# Designing a minibinder for HrcA

The target is the bacterial heat-inducible transcription repressor HrcA.

Target sequence: MKLSTRQIQILKSVIEEYIETAEPVGSQVIEKKYNLGVSPATIRNEMVALTEQGYLRQPHTSAGRIPTPIGLHFFIDHLMQEKKLSLADEVSAKEQVWDSRFQLDKLLRQATLSLASRTKTLSVAATEKGEVYYSGVANILEMPEFFDIDVTRTVLSLLDEQIKLQQLFFVAPHGIEPVHVVFGADLGWNYFEPVSIAFTNFSLGKHGQGTLAIIGPCRLNFPYVIPTLKHFSNLISSMSADY

Starting binder sequence: SSSSSSSSRARRLRELLIEYAAEDGIDDDDADDAAAFLEANRNKSAETLLKKMANFLEKFGSVRLALALLDAFRD

In silico complex, binder last:
């Protein structure tokens, strides 16, 4: 299915607004904030068309629109521009893990701490051997998507389910992209619909494969999260090359 | 576990929290604090409990204790 240039601009703007605000997006907000040169009526009509095409949905009859998993995958793959990490950000990330570079467990613990702090989400590190490290549970408990006990319990339970994490990170087939994004709708897990996982695999030398992941709402800040995961993956691979 | 008795549920909750603390290395004082937290919030909305739990979990760091709290609250 092909989207027009106008539809692409509107879809990108709706998704960027939703990632920023967590609120269903109306056409008036898009017209005023994103300066697309189109009337609110035109924007509204294109948002209806995008909904009919499966990129957006209306959570209830009086609400604006939010992206679907199809819309979010399209945004990640075709629309977003990765944020260029500043030199200061790159150096700060390296400095936060550098002193731990001699012990794999300390390196992964420090990386999850730094990643959780930078992204304000739940971070997870895992190894093929079954080690799991996490930080930032408190971060997601403050987000409205996690004000549901069943959603939150399911996410926390995942952190204690080593086999499920192993199957997701190391067994399930994934594409060739350096960072993989999985939405709860793609997993078929109960209560996981509002959740997404962004993760990257990397070599730990003779210790096999590792994973660094972010767990949070479907509205992760993908333009920042994706390059940040890439940077930490490169740091860990470089520091662990001679393990 | 399900129990219709408020006193029985509170006693079972405290036993579960103490068991989790021993298993995860959380001391008895932290288990007592967790039990008091749950009791103080047992009539609150899920949103209120979860927001307060974020501040509380800095003290423990244990996902199993958080799971016990959530299971006991849901009961």
């Amino acid at each position: 299915m092909k989207l027009s240039t106008r539809q692409i601009q509107i879809l990108k703007s709706v998704i960027e607004e939703y990632i920023e605000t967590a609120e269903p997006v109306g056409s008036q907000v898009i017209e005023k904030k994103y300066n697309l040169g189109v009337s609110p009526a035109t924007i509204r009509n294109e948002m209806v068309a995008l909904t009919e095409q499966g990129y957006l949905r209306q959570p209830h009859t009086s609400a604006g629109r939010i992206p679907t998993p199809i819309g979010l995958h399209f945004f990640i793959d075709h629309l977003m521009q990765e944020k260029k990490l500043s030199l200061a950000d790159e150096v700060s990330a390296k400095e936060q893990v550098w002193d731990s570079r001699f012990q794999l467990d300390k390196l992964l613990r420090q990386a999850t701490l730094s990643l959780a702090s930078r992204t304000k989400t739940l971070s997870v590190a895992a190894t093929e051997k079954g080690e799991v490290y996490y930080s930032g549970v408190a971060n997601i408990l403050e987000m409205p998507e996690f004000f549901d006990i069943d959603v939150t319990r399911t996410v926390l339970s995942l952190l204690d389910e080593q086999i499920k994490l192993q199957q997701l990170f190391f067994v399930a087939p994934h594409g060739i992209e350096p960072v993989h994004v999985v939405f709860g709708a793609d997993l078929g897990w109960n209560y996981f619909e509002p959740v997404s996982i962004a993760f990257t695999n990397f070599s730990l030398g003779k210790h096999g494969q590792g994973t660094l992941a972010i767990i949070g709402p479907c509205r992760l800040n993908f333009p920042y999260v994706i390059p940040t995961l890439k940077h930490f993956s490169n740091l860990i691979s470089s520091m662990s090359a001679d393990y | 576990s399900s129990s219709s008795s408020s006193s029985s549920r509170a006693r079972r909750l405290r036993e579960l929290l103490i068991e989790y603390a021993a298993e995860d290395g959380i001391d008895d004082d932290d288990a007592d604090d967790a039990a008091a937290f749950l009791e103080a919030n047992r009539n609150k909305s899920a949103e209120t409990l979860l927001k307060k739990m974020a501040n509380f979990l800095e003290k423990f760091g244990s996902v199993r204790l958080a799971l016990a709290l959530l299971d006991a609250f849901r009961d």

All structures and binding outcomes here are computed predictions, with none measured in the lab.

## Step 1

Is p.Leu70Tyr a good idea or a bad idea for binding? A bad idea, by prediction: binding drops sharply from that of the starting design, which remains the template, the best design so far.

Leu70, in binder helix 4, rests against the target's Ile149 and Arg153. With tyrosine, the model finds no reliable placement for the binder. The larger, rigid ring and its polar hydroxyl probably fit poorly in a space that suits leucine.

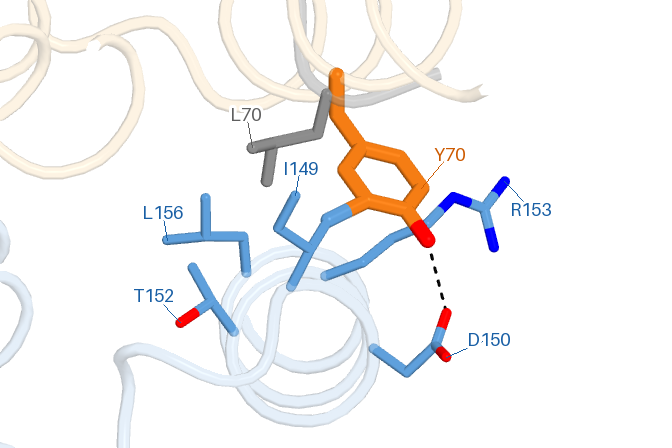
The binder's p.Leu70Tyr near target Ile149, Thr152 and Arg153, with the old side chain gray, the new one orange and target residues blue. The close-ups each come from a single predicted structure, whose polar contacts are dashed; some don't hold up in repeat predictions, and the text doesn't count them.

## Step 2

How does predicted affinity change with p.Lys51Leu/p.Ser62Met? It falls steeply, and the template stays as it is.

Lys51, in binder helix 3, lies against the target's Phe147, while the binder's loop residue Ser62 has no lasting target contact. The variant has no dependable bound arrangement. Lysine's long, flexible chain may suit the Phe147 ring better than branched leucine does, but the loss cannot be assigned to either substitution alone.

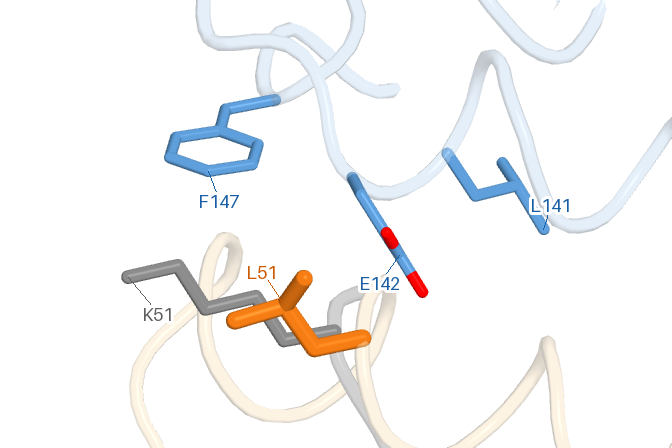
The binder's p.Lys51Leu near target Leu141, Glu142 and Phe147.

## Step 3

Would p.Ala66Lys be a setback for this binder? Yes, predicted binding worsens greatly, so the substitution is dropped.

Ala66, in binder helix 4, only grazes the target's Leu156. With lysine there, the model cannot place the binder with confidence. A likely reason is that a long, charged side chain finds neither room nor a charge partner beside this hydrophobic part of the target.

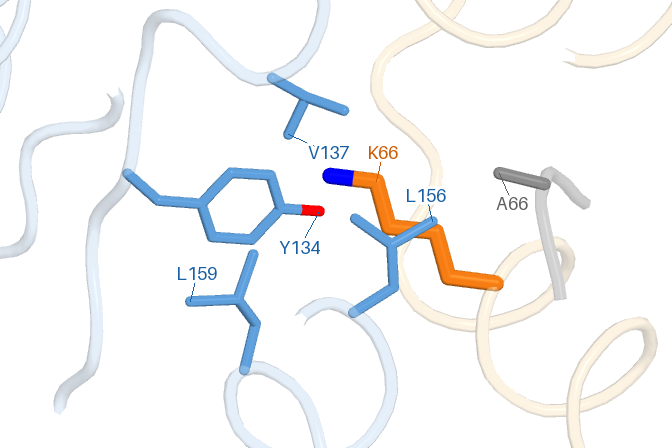
The binder's p.Ala66Lys, laid onto the earlier design's pose, near target Tyr134, Val137, Leu156 and Leu159.

## Step 4

What does p.Arg64Asp do to the strength of the complex? It is predicted to weaken it severely, and the template is unchanged.

Arg64, in binder helix 4, leans on the target's Asp160 and forms a salt bridge with it. Aspartate would put a negative charge opposite another negative charge. That repulsion plausibly explains why no convincing complex emerges.

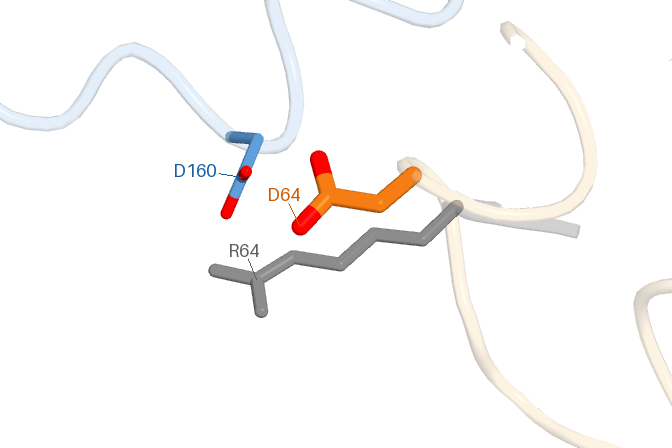
The binder's p.Arg64Asp beside target Asp160.

## Step 5

How does p.Leu50Ile alter the way the binder recognises the target? Predicted recognition improves, and this variant becomes the template.

Leu50, in binder helix 3, touches the target's Phe147, Ile149 and Thr152. Isoleucine keeps Phe147 and Ile149, gives up Thr152, and reaches Leu141 and Phe146. The two side chains are the same size, but isoleucine branches closer to the backbone. That shape seems a better match for this hydrophobic patch, where a target loop meets the neighbouring helices.

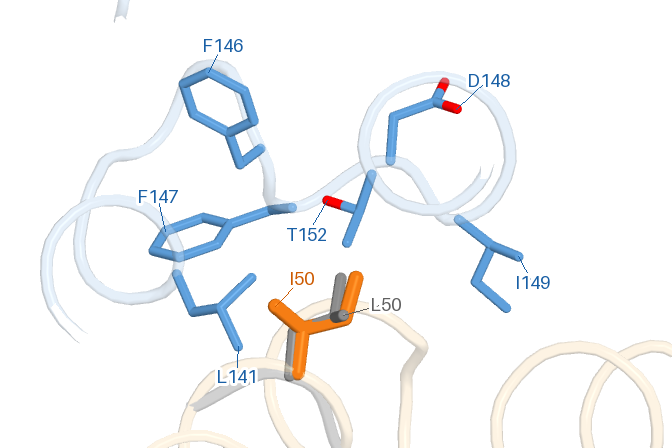
The binder's p.Leu50Ile among target Leu141, Phe146, Phe147, Ile149 and Thr152.

## Step 6

How would you characterise the effect of p.Arg74Tyr on binding? Unfavourable: predicted binding suffers, and the template keeps its arginine.

Arg74, in binder helix 4, forms a salt bridge with the target's Asp150, although it also lies near the like-charged Arg153. Tyrosine trades that bridge for contact with Ile149. Meanwhile, binder Leu70 loses target Thr152, and binder Phe73 loses target Ile149. The ring apparently fails to make up for the missing charge pair and the loosened packing nearby.

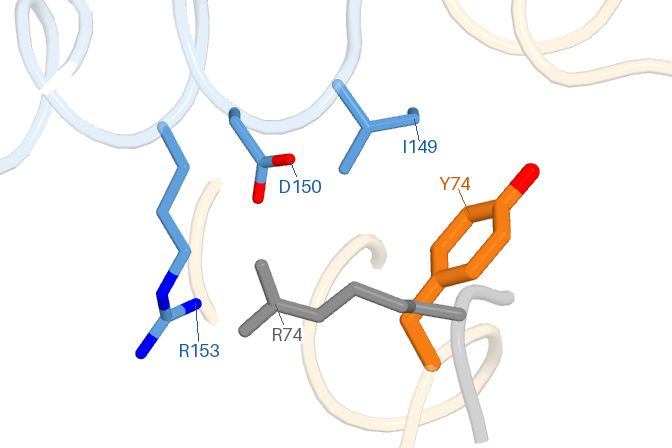
The binder's p.Arg74Tyr near target Ile149, Asp150 and Arg153.

## Step 7

Is p.Ala46Pro/p.Leu67Ile a good idea or a bad one? A good idea, as modelled: affinity rises, and both substitutions join Ile50 in the template.

In binder helix 3, Pro46 touches the target's Ile149, just as alanine does. In helix 4, Ile67 retains leucine's contacts with target Arg153, Leu156 and Ser157 but no longer reaches Asp160. These contacts offer no clear explanation. Proline may stiffen the backbone, or isoleucine may sit more neatly against the target helix, but neither is tested alone.

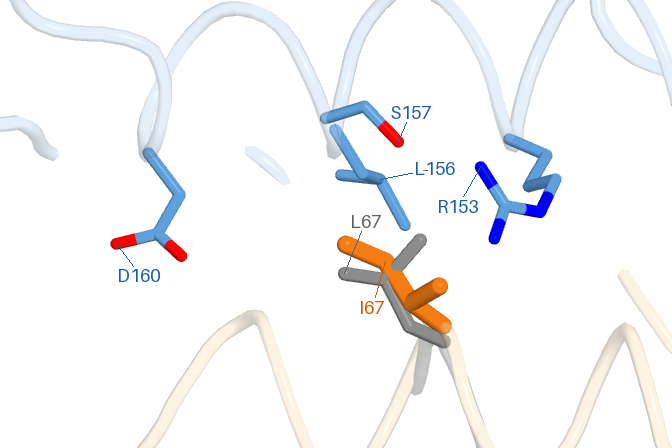
The binder's p.Leu67Ile beside target Arg153, Leu156, Ser157 and Asp160.

## Step 8

What change in predicted affinity follows p.Lys52Ser? It holds about steady, so the template keeps Lys52.

This position is in binder helix 3, but neither lysine nor serine makes a persistent contact with the target. Shortening the side chain and removing its charge presumably matters little because it lies outside the interface.

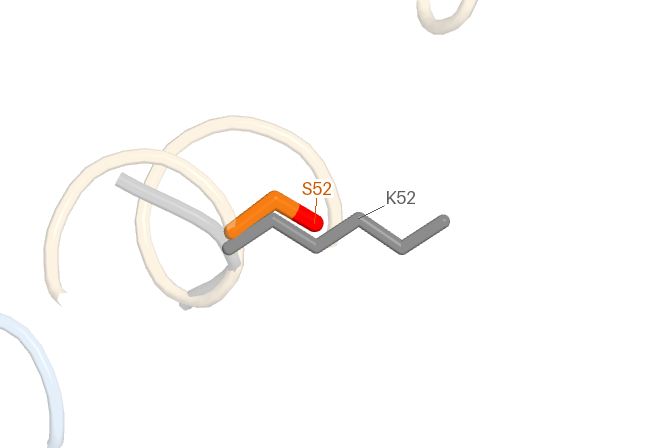
The binder's p.Lys52Ser, with no target residue close enough to draw.

## Step 9

Would p.Ser62Asp move this binder backward? No, the prediction is more like standing still, and the substitution is not kept.

Neither serine nor aspartate at this binder loop position engages the target consistently. Nearby, binder Arg64 loses its salt bridge with target Asp160, at no evident cost. This suggests that the bridge is dispensable, and that the loss in step 4 owes more to introducing an acid at position 64.

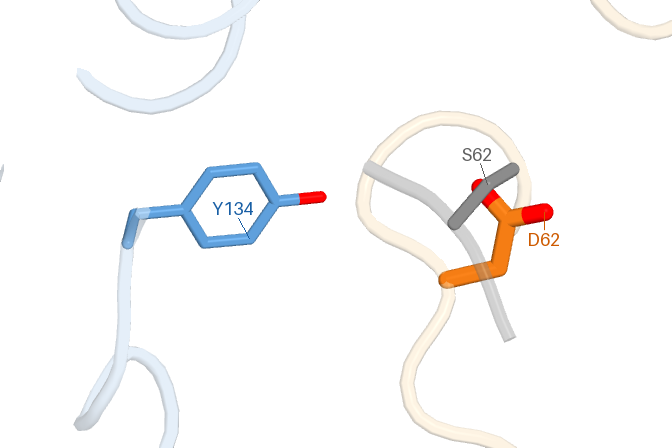
The binder's p.Ser62Asp near target Tyr134.

## Step 10

What does p.Arg64Tyr/p.Arg74Lys do to the strength of the complex? Nothing notable is predicted, and the template retains both arginines.

Binder Tyr64 stays against the target's Asp160, replacing the salt bridge with a hydrogen bond. Binder Lys74 preserves the bridge to target Asp150, adds contact with Ile149, and no longer has arginine's close approach to Arg153. Each target acid still has a suitable partner, which may be why the pair is tolerated, though opposing effects could also cancel.

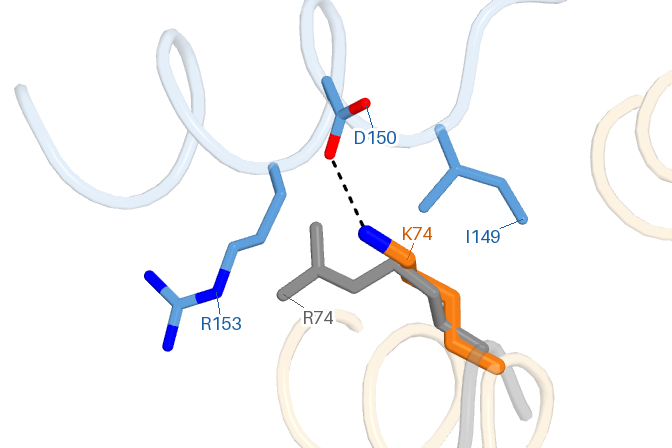
The binder's p.Arg74Lys near target Ile149, Asp150 and Arg153.

## Step 11

How does p.Lys51Phe/p.Ser62Gln alter recognition of the target? Recognition worsens in the model, and neither substitution is carried forward.

Binder Lys51 lies along the target's Phe147, whereas Phe51 meets Glu142 instead, an acidic partner poorly suited to a nonpolar ring. Binder Gln62, like serine, has no regular target contact. Together with steps 2 and 9, this points toward Lys51 being worth keeping, although it is never changed on its own.

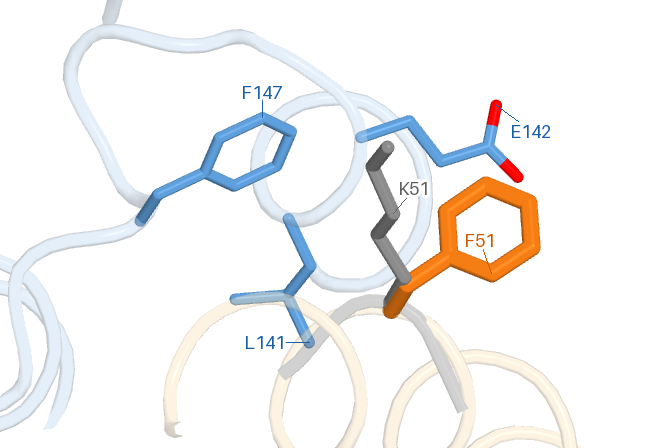
The binder's p.Lys51Phe near target Leu141, Glu142 and Phe147.

## Step 12

How would you describe the effect of p.Ile50Val on binding? Strongly unfavourable: predicted binding suffers badly, and Ile50 stays.

In the template, binder Ile50 nestles among the target's Leu141, Phe146, Phe147, Asp148 and Ile149. Valine has the same branching but is one carbon shorter, and the model no longer settles on a trustworthy complex. Branching alone therefore seems insufficient: the side chain probably also needs the length to fill this site.

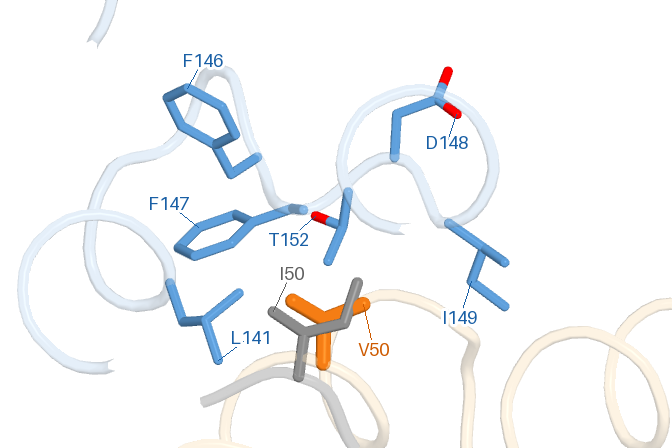
The binder's p.Ile50Val among target Leu141, Phe146, Phe147, Asp148 and Ile149.

## Step 13

Good idea or bad idea for binding: p.Ile50Trp? A bad idea, with a large predicted drop, so the template stands.

Binder Trp50 keeps isoleucine's contacts with target Leu141, Phe146, Phe147 and Ile149, loses Asp148, and donates a hydrogen bond to the Phe146 backbone. Binder Val63 also gains target Leu159. However, binder Pro46 and Phe73 both lose target Ile149, and binder Lys51 loses target Phe147. The bulky ring probably pushes its neighbours away from the target, at a cost that outweighs the new hydrogen bond.

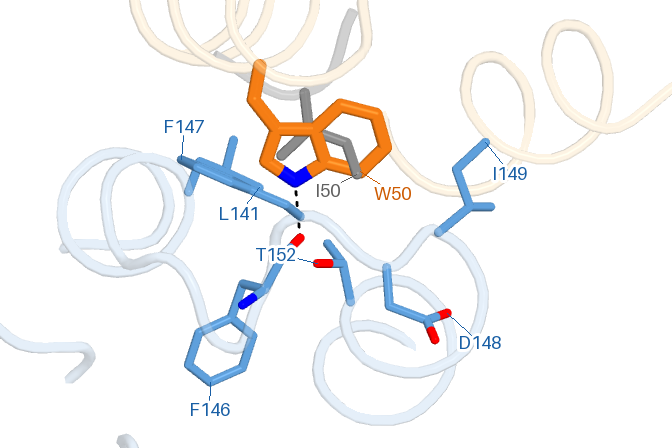
The binder's p.Ile50Trp among target Leu141, Phe146, Phe147, Asp148 and Ile149.

## Step 14

What happens to predicted affinity with p.Ala31Ile? It rises, and Ile31 enters the template alongside Pro46, Ile50 and Ile67.

Position 31 is in binder helix 2 and makes no sustained target contact with either side chain. Elsewhere, binder Arg74 gains contact with the target's Ile149. The larger hydrophobic residue might steady the binder's own fold, but the contacts do not establish a cause.

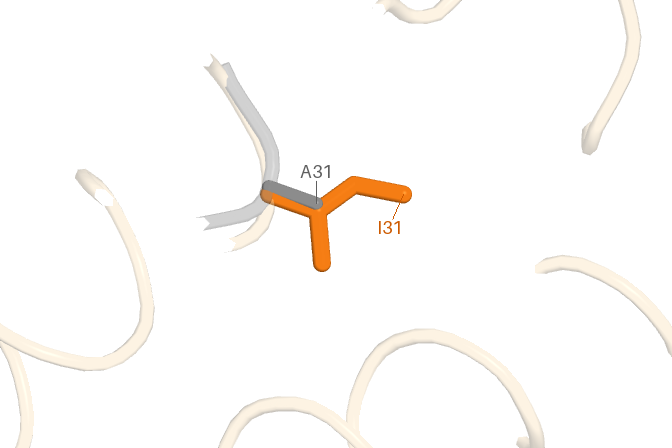
The binder's p.Ala31Ile, with no target residue near enough to show.

## Step 15

Would p.Val63Ile/p.Arg64Lys set this binder back? No, predicted binding stays roughly where it is, and so does the template.

In binder helix 4, Val63 touches the target's Tyr134 and Leu156. Isoleucine keeps Leu156 but exchanges Tyr134 for Asp160. Binder Lys64 reproduces arginine's contact and salt bridge with target Asp160. Both substitutions preserve the chemistry of the original side chain, which may explain the even result.

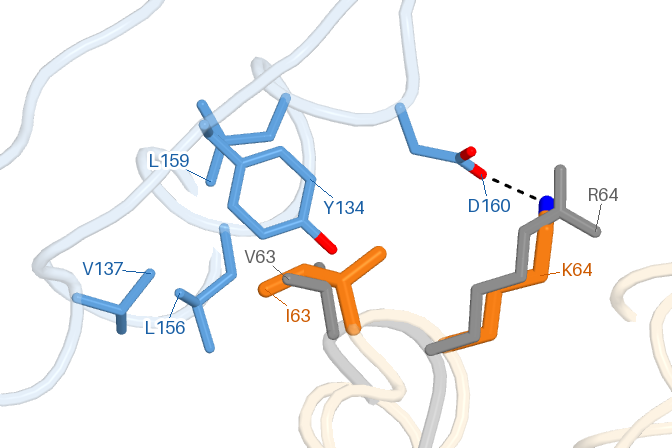
The binder's p.Val63Ile/p.Arg64Lys near target Tyr134, Leu156, Leu159 and Asp160.

## Step 16

What does p.Leu38Val/p.Val63Ile do to the strength of the complex? It weakens it in the prediction, and both substitutions are discarded.

Position 38, in binder helix 2, has no stable target contact before or after. This time binder Ile63 keeps target Tyr134 and exchanges Leu156 for Leu159. Binder Leu49 gains target Ile149, but binder Ile50 loses Phe146, Asp71 loses its packing against Arg153, and Phe73 loses Ile149.

Since Ile63 is tolerated in step 15, Val38 may be disturbing the binder's fold. Neither substitution is isolated, so this remains an inference.

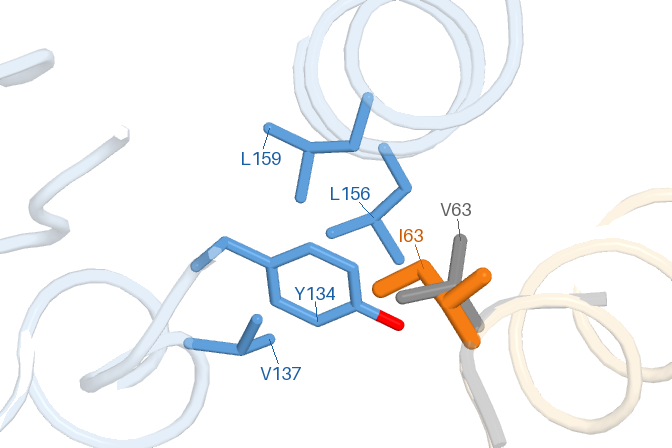
The binder's p.Val63Ile near target Tyr134, Val137, Leu156 and Leu159.

## The resulting design

The best design overall is the template from step 14, carrying p.Ala31Ile/p.Ala46Pro/p.Leu50Ile/p.Leu67Ile. Its predicted binding is far better than the starting design's, and its interface is modelled with confidence.

Final binder sequence: SSSSSSSSRARRLRELLIEYAAEDGIDDDDIDDAAAFLEANRNKSPETLIKKMANFLEKFGSVRLAIALLDAFRD

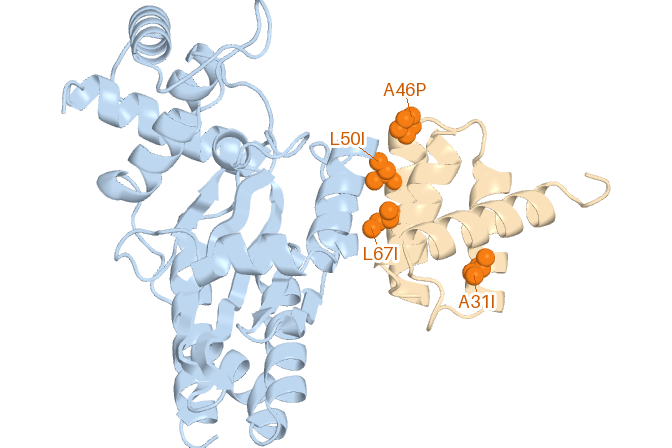
The whole final complex, with the target pale blue, the binder pale orange and the side chains that differ from the start as orange spheres.

## What HrcA wants from a binder

The predictions favor a closely fitted hydrophobic interface built from binder helices 3 and 4. Isoleucine is the best residue tried at binder position 50, facing target Leu141, Phe146, Phe147 and Ile149. Around it, binder Glu47 and Lys51 flank target Phe147, Ala54 meets target Ala138 and Leu141, and Pro46, Leu70 and Phe73 gather around target Ile149.

Along helix 4, they favor aliphatic side chains at binder positions 63, 67 and 70, against the target surface running from Ile149 to Ser157, plus Tyr134. Ile67 earns its place only jointly with Pro46. Away from the interface, binder Ile31 also helps.

At the polar sites, the models favor a positive charge at binder position 74 for target Asp150, and a positive charge or hydrogen bond donor at 64 for target Asp160. Binder Asp71 pairs with target Arg153 but is untested by substitution.

The predictions argue against shrinking position 50 to valine or enlarging it to tryptophan, tyrosine at 70 or 74, lysine at 66 and an acid at 64. More tentatively, they discourage hydrophobic replacements for Lys51 and shortening Leu38.